Nanobody mutations against a bacterial cupin

The target was a bacterial cupin: MEIEVRKPTPEELEKLNIKSWPIWEKEESSFDWYYDEQETCYFLEGEVEVELPDGRRIKVEKGDLAVFPQGLKCKWNIKKAVRKHYNFG

The starting binder was this nanobody, numbered sequentially rather than by an antibody scheme: EVQLQESGGGLVQAGGSLRLSCAASGSTISGYDMGWYRQAPGKQREVVAVIFSKGSTYYVDSVKGRFTISRDNAKNTVYLQMNSLKPEDTAVYYCNVNGYGPDRLNEWGKGTLVTVSS

Backbone model:
Amino acid sequence: MEIEVRKPTPEELEKLNIKSWPIWEKEESSFDWYYDEQETCYFLEGEVEVELPDGRRIKVEKGDLAVFPQGLKCKWNIKKAVRKHYNFG
Amino acid sequence: EVQLQESGGGLVQAGGSLRLSCAASGSTISGYDMGWYRQAPGKQREVVAVIFSKGSTYYVDSVKGRFTISRDNAKNTVYLQMNSLKPEDTAVYYCNVNGYGPDRLNEWGKGTLVTVSS
Repeated sequence: MEIEVRKPTPEELEKLNIKSWPIWEKEESSFDWYYDEQETCYFLEGEVEVELPDGRRIKVEKGDLAVFPQGLKCKWNIKKAVRKHYNFG
Repeated sequence: EVQLQESGGGLVQAGGSLRLSCAASGSTISGYDMGWYRQAPGKQREVVAVIFSKGSTYYVDSVKGRFTISRDNAKNTVYLQMNSLKPEDTAVYYCNVNGYGPDRLNEWGKGTLVTVSS
């Protein structure tokens, strides 16, 4: 089960209509999370290290588009306060 | 279930002001984020302002210093004060409630039209 992380082009952001998605904000913190459906995020600010059950650690930061698959269990370690657009499904 | 009802839209001259209101019913909004989005003719809907459950705010650059989002949790209502209005602010303005509260929410109002004449 893989987290997709990439730098999207401006054209891709427009096609996805990112600006219409709600925005989530969270300060430096750590918490467990479970995805009962897929989440797509575009990070406006911040840095998070996402820890997978197998011990891998994935960095997501400002400017990244990240896709968290349905069924993912992970730990979020927010290193710099996050602000992101997000969409489920 | 949460229902959102916008009001306060109308016709205003450039440089003028309007105050939009969004009343929520069916559940309290105090644990959720609230926002205003707009859709101009021929364009996609876009975020204008967000007020988070903890009270911090976000504004798109084109409205900073002109628009102020606020909430009154006792009245279950969110507001958008729009000052120094420009013709490019003409749009249907939608209220949104979202977040990861007791239940995950993403609900939209039906919108209120704001027309700014030159």

All structures and effects on binding described here came from computational prediction, not from laboratory tests.

The first trial changed F to L at position 52 in the binder's CDR2, where the ring had rested against target I23, W24 and E25. Given this mutation, the binder was predicted to bind much worse than the starting design, which remained the reference (the best design so far). The variant could not be placed reliably on the target. Leucine is also hydrophobic, so the flat shape of phenylalanine probably mattered.

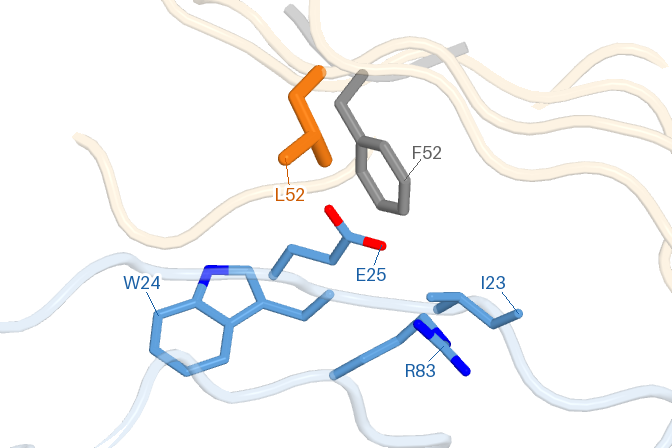
F to L at binder position 52 beside target I23, W24, E25 and R83, with the old side chain gray, the new one orange and target residues blue. In every panel, a dashed line is a polar contact in that particular model; a bond that most other predictions lack is treated as absent in the text.

The second trial changed S to F at position 56 and R to D at position 104. The serine had hydrogen-bonded to target E25, while the arginine had formed salt bridges with target D36 and E37 and touched F88. It seemed from the prediction that the pair left affinity far lower, and it was dropped. No dependable complex emerged. Losing the serine hydroxyl could have hurt, as could putting a negative charge beside two acidic residues.

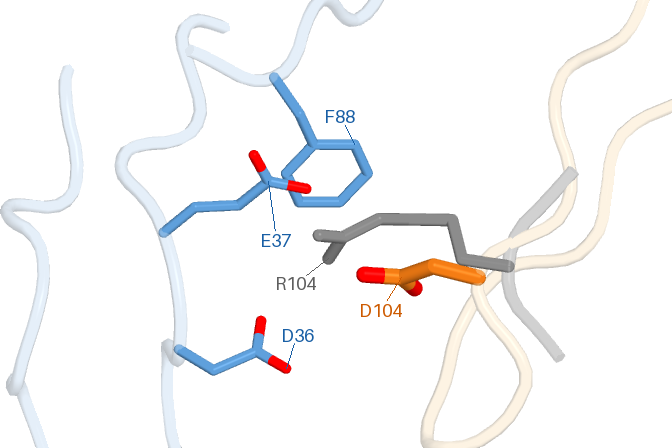
R to D at binder position 104, with target D36, E37 and F88.

The third trial changed N to W at position 96 and N to F at position 98, both in CDR3. Binder N96 had grazed target P22, and binder N98 had leaned on that proline and hydrogen-bonded to target Y86. With these mutations, the predicted hold on the target loosened, so neither was kept. The binding position became uncertain, perhaps because there was too little room for aromatic rings near the proline.

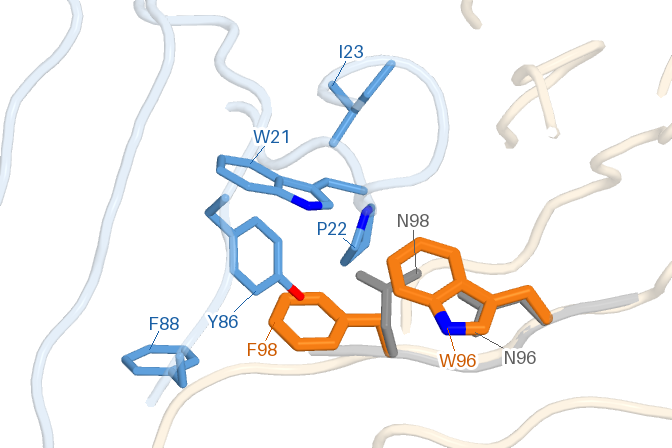
N to W at binder position 96 and N to F at position 98, laid onto the earlier pose near target P22 and Y86.

The fourth trial changed D to E at position 33, in CDR1, and N to D at position 98. The aspartate had only brushed target I23, and the asparagine had contacted target P22 and Y86. Introduced together, the mutations were a large setback for predicted binding and were discarded. The model found no convincing arrangement. A longer acid or an added charge may have been hard to accommodate against this largely nonpolar surface.

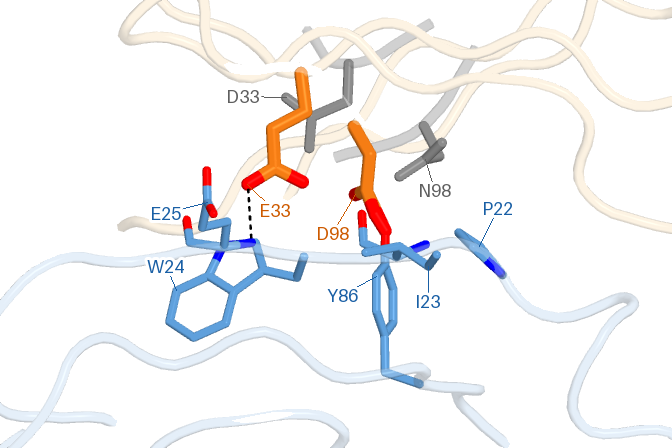
D to E at binder position 33 and N to D at position 98, with target P22, I23, W24 and Y86.

The fifth trial changed Y to F at position 100 and R to I at position 104. The tyrosine had nestled against target W24, W33 and F88 and hydrogen-bonded to E39, and the arginine had paired with target D36 and E37. The modeled complex suggested much looser binding than the reference, which stayed in place. The pose was too uncertain to read. Both mutations removed polar groups facing target acids, and their effects could not be separated.

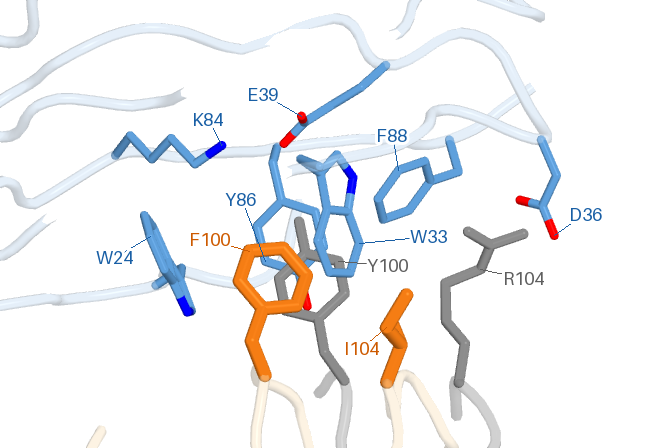
Y to F at binder position 100 and R to I at position 104, with target W24, W33, D36, E39 and F88.

The sixth trial changed D to I at position 33, where the aspartate had made marginal contact with target I23. With this mutation made, binding was predicted to be better, and the variant became the reference. The isoleucine lay against target W24. The backbone of binder T57 also gained a hydrogen bond to target R83, while binder Y58 lost contact with that arginine. Removing a charge from beside hydrophobic residues plausibly helped, as may the new packing.

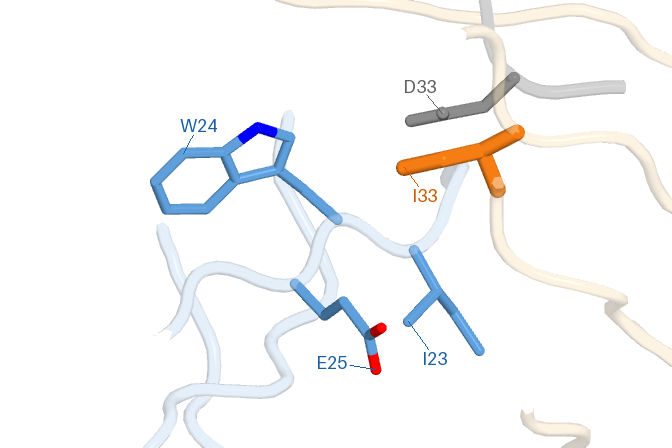
D to I at binder position 33, with target I23, W24 and E25.

The seventh trial changed I to N at position 33 and K to G at position 54. The isoleucine had touched target W24, and the lysine had formed a salt bridge with target E27. Given both mutations, the binder was expected to bind far better, and this became the new reference. Binder N33 only skimmed target I23 and W24, and binder G54 had no lasting contact, so the contacts did not explain the gain. Glycine may have eased the CDR2 turn, or a small neutral amide may have suited position 33.

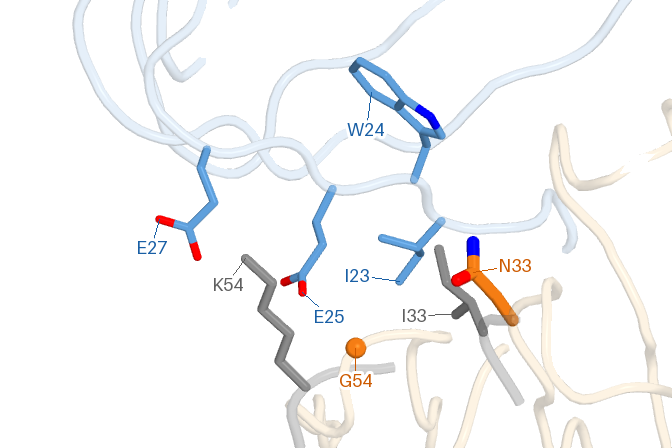
I to N at binder position 33 and K to G at position 54, with target I23, W24, E25 and E27.

The eighth trial changed N to F at position 106, a CDR3 residue that had lightly touched target P22. The mutation seemed to leave predicted affinity much lower and was not kept. No trustworthy pose was found. So faint an original contact offered little explanation, though the asparagine may have supported the shape of the loop.

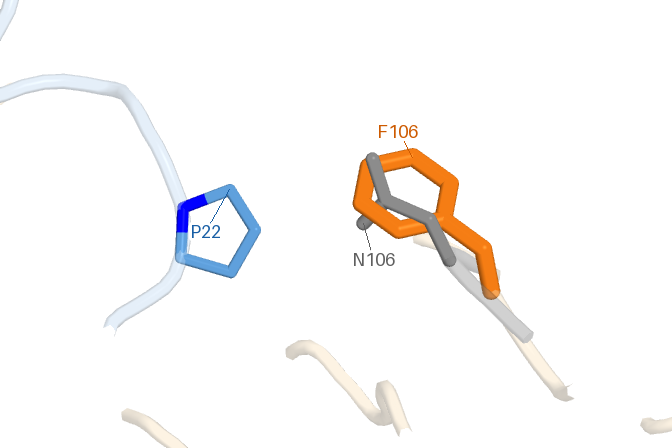
N to F at binder position 106, laid onto the earlier pose beside target P22.

The ninth trial changed G to T at position 31 and D to N at position 103. Neither residue had been in steady contact with the target. With the pair, the computed hold on the target was about the same, and the reference was retained. The new side chains also stayed clear, although binder Y58 lost contact with target L44. Both positions probably lay too far out for these changes to matter much.

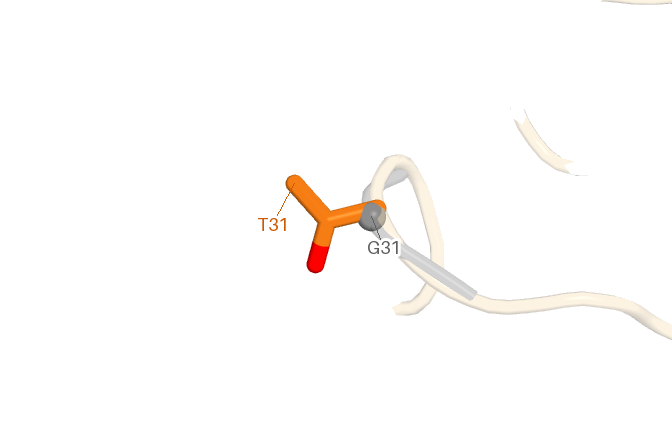
G to T at binder position 31, with no target residue near enough to be drawn.

The tenth trial changed N to S at position 96 and R to Q at position 104. The asparagine had grazed target P22, and the arginine had bridged to target D36 and E37 and touched F88. Introduced into the reference, the pair was an improvement for predicted binding and was carried forward. Neither new residue made a steady contact, and binder N98 lost its hydrogen bond to target Y86. However, binder Y100 gained packing with target E39 and K84, and binder Y58 returned to target R83. The smaller side chains may have let CDR3 settle more closely, and the salt bridges appeared dispensable.

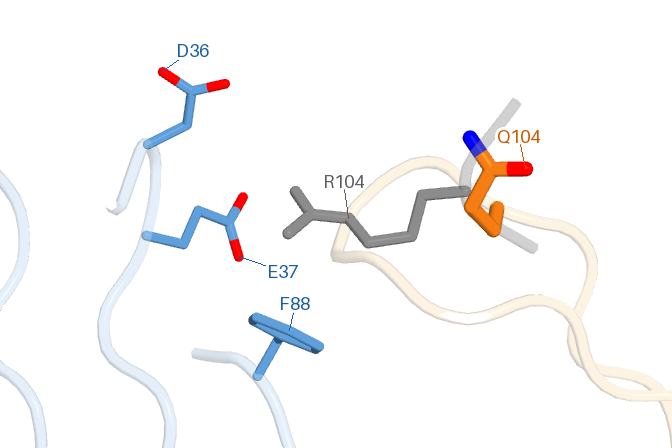
R to Q at binder position 104, with target D36, E37 and F88.

The eleventh trial changed Y to L at position 58 and G to I at position 101. The tyrosine had lain across target I23, L44 and R83, and the glycine had just reached target F88. Modeling suggested that the pair greatly loosened binding, and it was set aside. The binder had no well-defined placement. Leucine may have covered less of the tyrosine's patch, or isoleucine may have strained a CDR3 turn that relied on glycine.

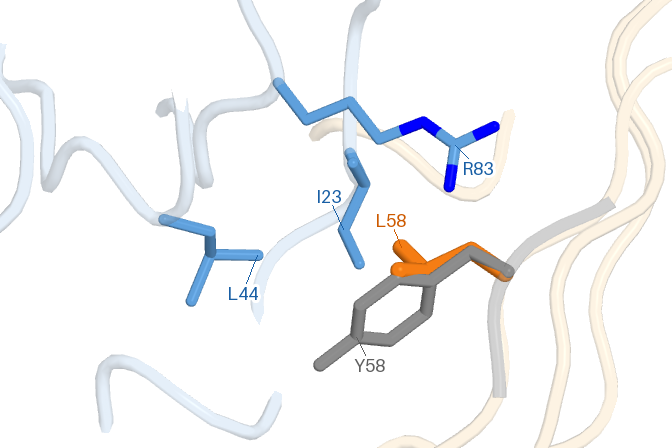
Y to L at binder position 58, laid onto the earlier pose with target I23, L44 and R83.

The twelfth trial changed N to E at position 33 and N to K at position 106. The former had brushed target I23, the latter target P22 and Y86. With both made, binding was predicted to be far poorer, so the reference stood. The glutamate only grazed target W24, and the lysine had no steady partner. In the framework, binder Y37 lost its contact with target S20 and its hydrogen bond to the W21 backbone, and binder E46 parted from target K19. Binder D103 also came close to the like-charged target D36. The new charges may have shifted the binder enough to weaken its framework contacts.

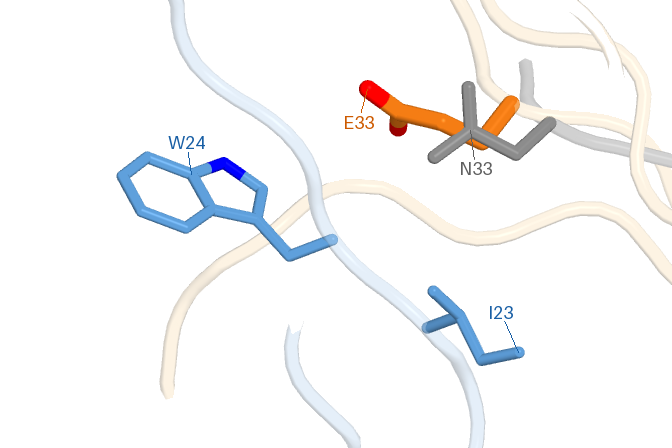
N to E at binder position 33, with target I23 and W24.

The thirteenth trial changed V to M at position 50 and Y to F at position 100. The valine had sat against target I23. The tyrosine had fitted among target W24, W33, Y86 and F88, and had both touched and hydrogen-bonded to E39 and K84. Given these mutations, the binder was predicted to bind much worse, and they were not adopted. No reliable complex was obtained. As in the fifth trial, loss of the tyrosine hydroxyl was a plausible cause, but the longer methionine could also have crowded target I23.

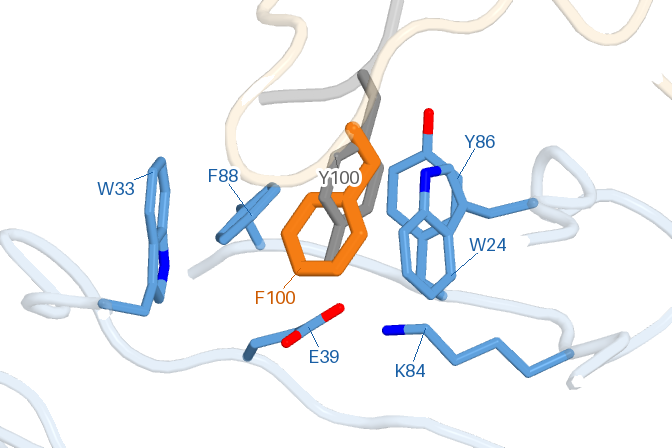
Y to F at binder position 100, with target W24, W33, E39, K84, Y86 and F88.

The fourteenth trial changed G to V at position 99 and N to G at position 106. The glycine backbone had hydrogen-bonded to target Y86, and the asparagine had skimmed target P22 and Y86. The pair appeared to leave computed affinity far lower and was dropped. The model could not settle on a pose. Adding a branched side chain at one site and removing the side chain at the other may each have reshaped CDR3.

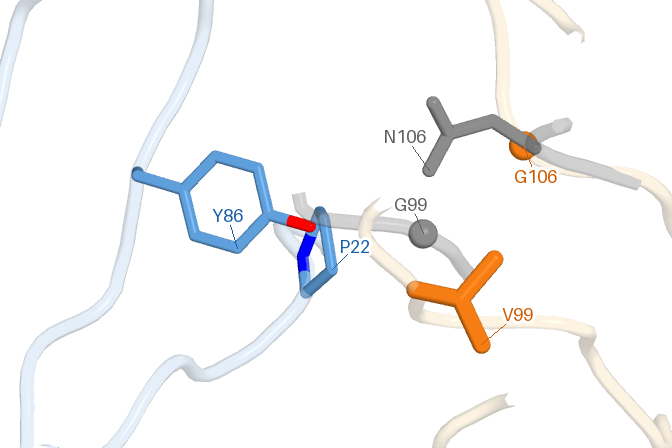
G to V at binder position 99 and N to G at position 106, laid onto the earlier pose with target P22 and Y86.

The fifteenth trial changed F to H at position 52 and Y to K at position 58. Between them, these rings had covered target I23, W24, E25, L44 and R83. With the two mutations, the predicted hold loosened sharply, and the reference was kept. The placement was again unreliable. Histidine is smaller and more polar than phenylalanine, and lysine would bring positive charge near target R83, so either could have spoiled the patch.

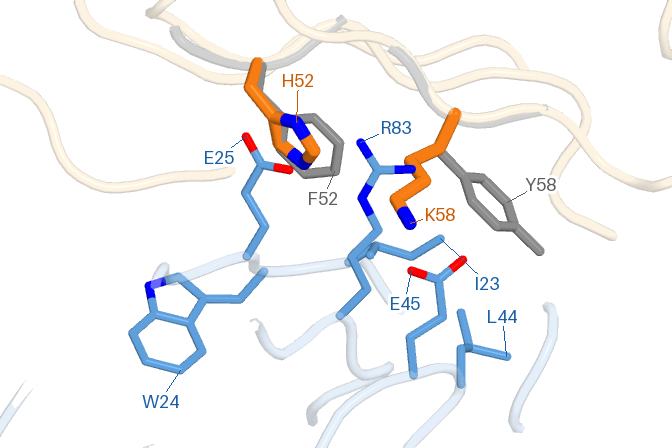
F to H at binder position 52 and Y to K at position 58, laid onto the earlier pose with target I23, W24, E25, L44 and R83.

The sixteenth trial changed N to E at position 33 and T to Y at position 57. The asparagine had lightly touched target I23, and the threonine backbone had hydrogen-bonded to target R83. Introduced together, they were a major setback for predicted binding and were discarded. Both contacts survived, but binder V47 lost target H85, binder V50 lost target I23, and binder G99 lost its hydrogen bond to target Y86. Glutamate at position 33 was a recurring suspect, though it had never been tried alone.

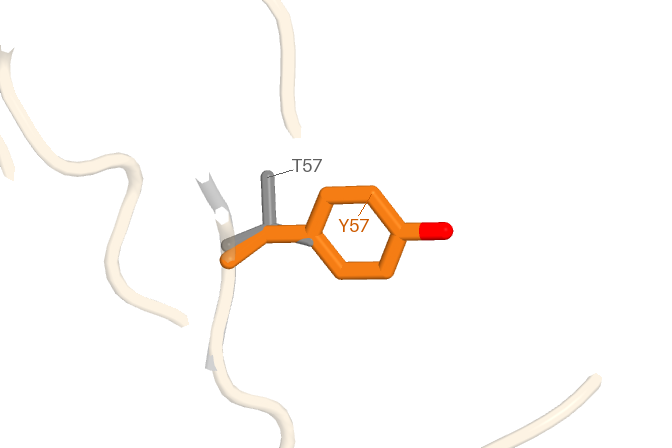
T to Y at binder position 57, with no target residue close enough to appear.

The seventeenth trial changed Y to R at position 58, whose ring had contacted target I23, L44 and R83. The model suggested far looser binding than the reference, so the tyrosine stayed. No credible pose resulted. Arginine probably suited neither the hydrophobic residues nor the like-charged target R83, and together with the leucine and lysine variants this pointed to a need for the ring.

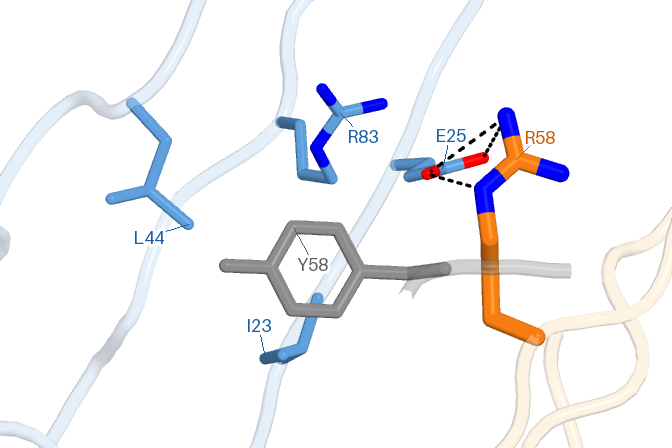
Y to R at binder position 58, with target I23, E25, L44 and R83.

The eighteenth trial changed F to M at position 52 and P to E at position 102. The phenylalanine had rested on target I23, W24 and E25, and the proline on target E37 and F88. With these made, binding was expected to be much poorer, and neither was retained. The complex was poorly defined. Methionine lacked the flat ring, while glutamate would both relax the loop and put an acid beside target E37.

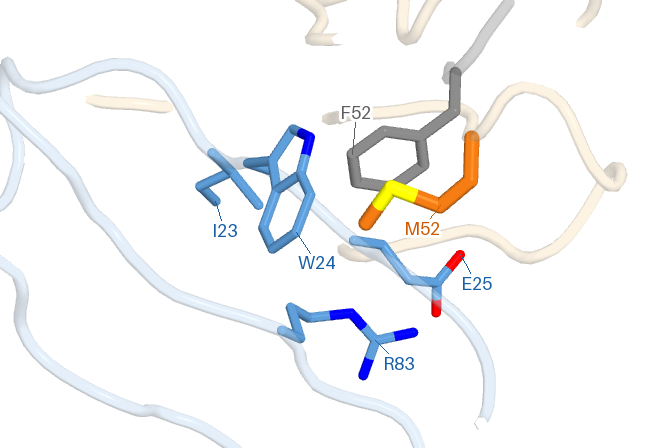
F to M at binder position 52, with target I23, W24, E25 and R83.

The nineteenth trial changed N to M at position 33 and T to E at position 57. The asparagine had grazed target I23, and the threonine had bonded to target R83 through its backbone. Given the pair, the binder was predicted to bind far worse, and the reference was unchanged. It could not be positioned with any certainty. Methionine, like glutamate, may have been too long for position 33, but the mutation at 57 could equally have been responsible.

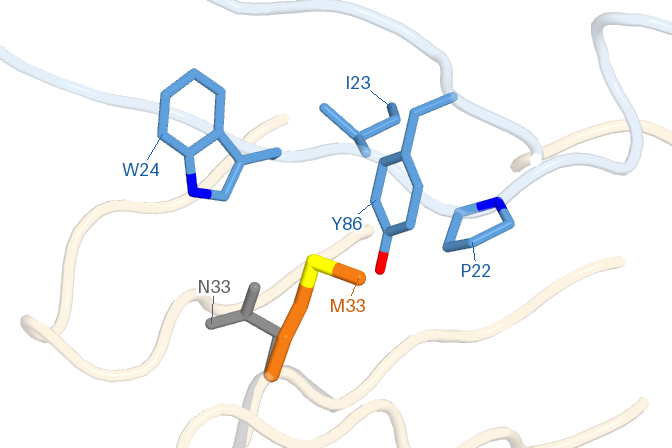
N to M at binder position 33, laid onto the earlier pose with target P22, I23, W24 and Y86.

The best design overall came from the tenth trial. It carried D to N at position 33, K to G at position 54, N to S at position 96 and R to Q at position 104. It had a confidently modeled interface and was predicted to bind far better than the start.

Its sequence was: EVQLQESGGGLVQAGGSLRLSCAASGSTISGYNMGWYRQAPGKQREVVAVIFSGGSTYYVDSVKGRFTISRDNAKNTVYLQMNSLKPEDTAVYYCSVNGYGPDQLNEWGKGTLVTVSS

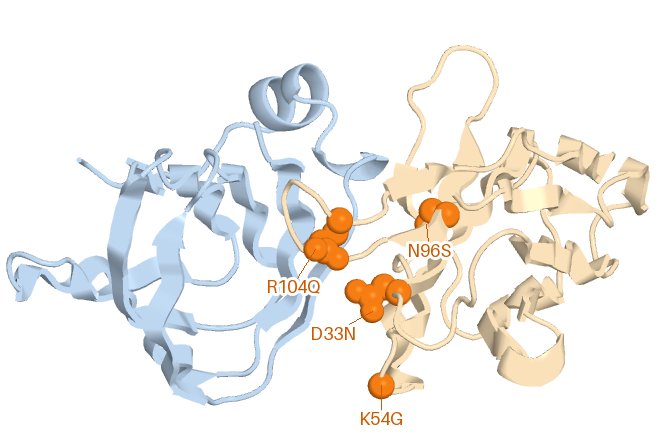
The whole final complex, with the target pale blue, the binder pale orange and side chains that differ from the start as orange spheres.

For this target, the predictions favored an interface built on aromatic side chains. Binder F52 and Y58, alongside the compact V50, covered the patch around target I23, W24 and L44, and single mutations at 52 and 58 both did badly. Binder Y100 offered a ring to target W24, W33, Y86 and F88 and hydrogen bonds to E39 and K84, although its mutations were tested only in pairs. Support came from the binder's S56 hydroxyl at target E25, its T57 and G99 backbones at target R83 and Y86, and its N98 and P102 against target P22 and F88. Framework residues Y37, Q44, E46 and V47, never mutated, lay along the target's E14 to W21 stretch.

Around that core, the predictions favored modest, uncharged residues: asparagine or isoleucine at binder position 33, glycine at 54, serine at 96 and glutamine at 104, with asparagine kept at 106. The starting salt bridges were not required. The predictions weighed against replacing the aromatic rings and, mostly on evidence from paired mutations, against long side chains at 33, added bulk in CDR3 and new acids near target D36 and E37.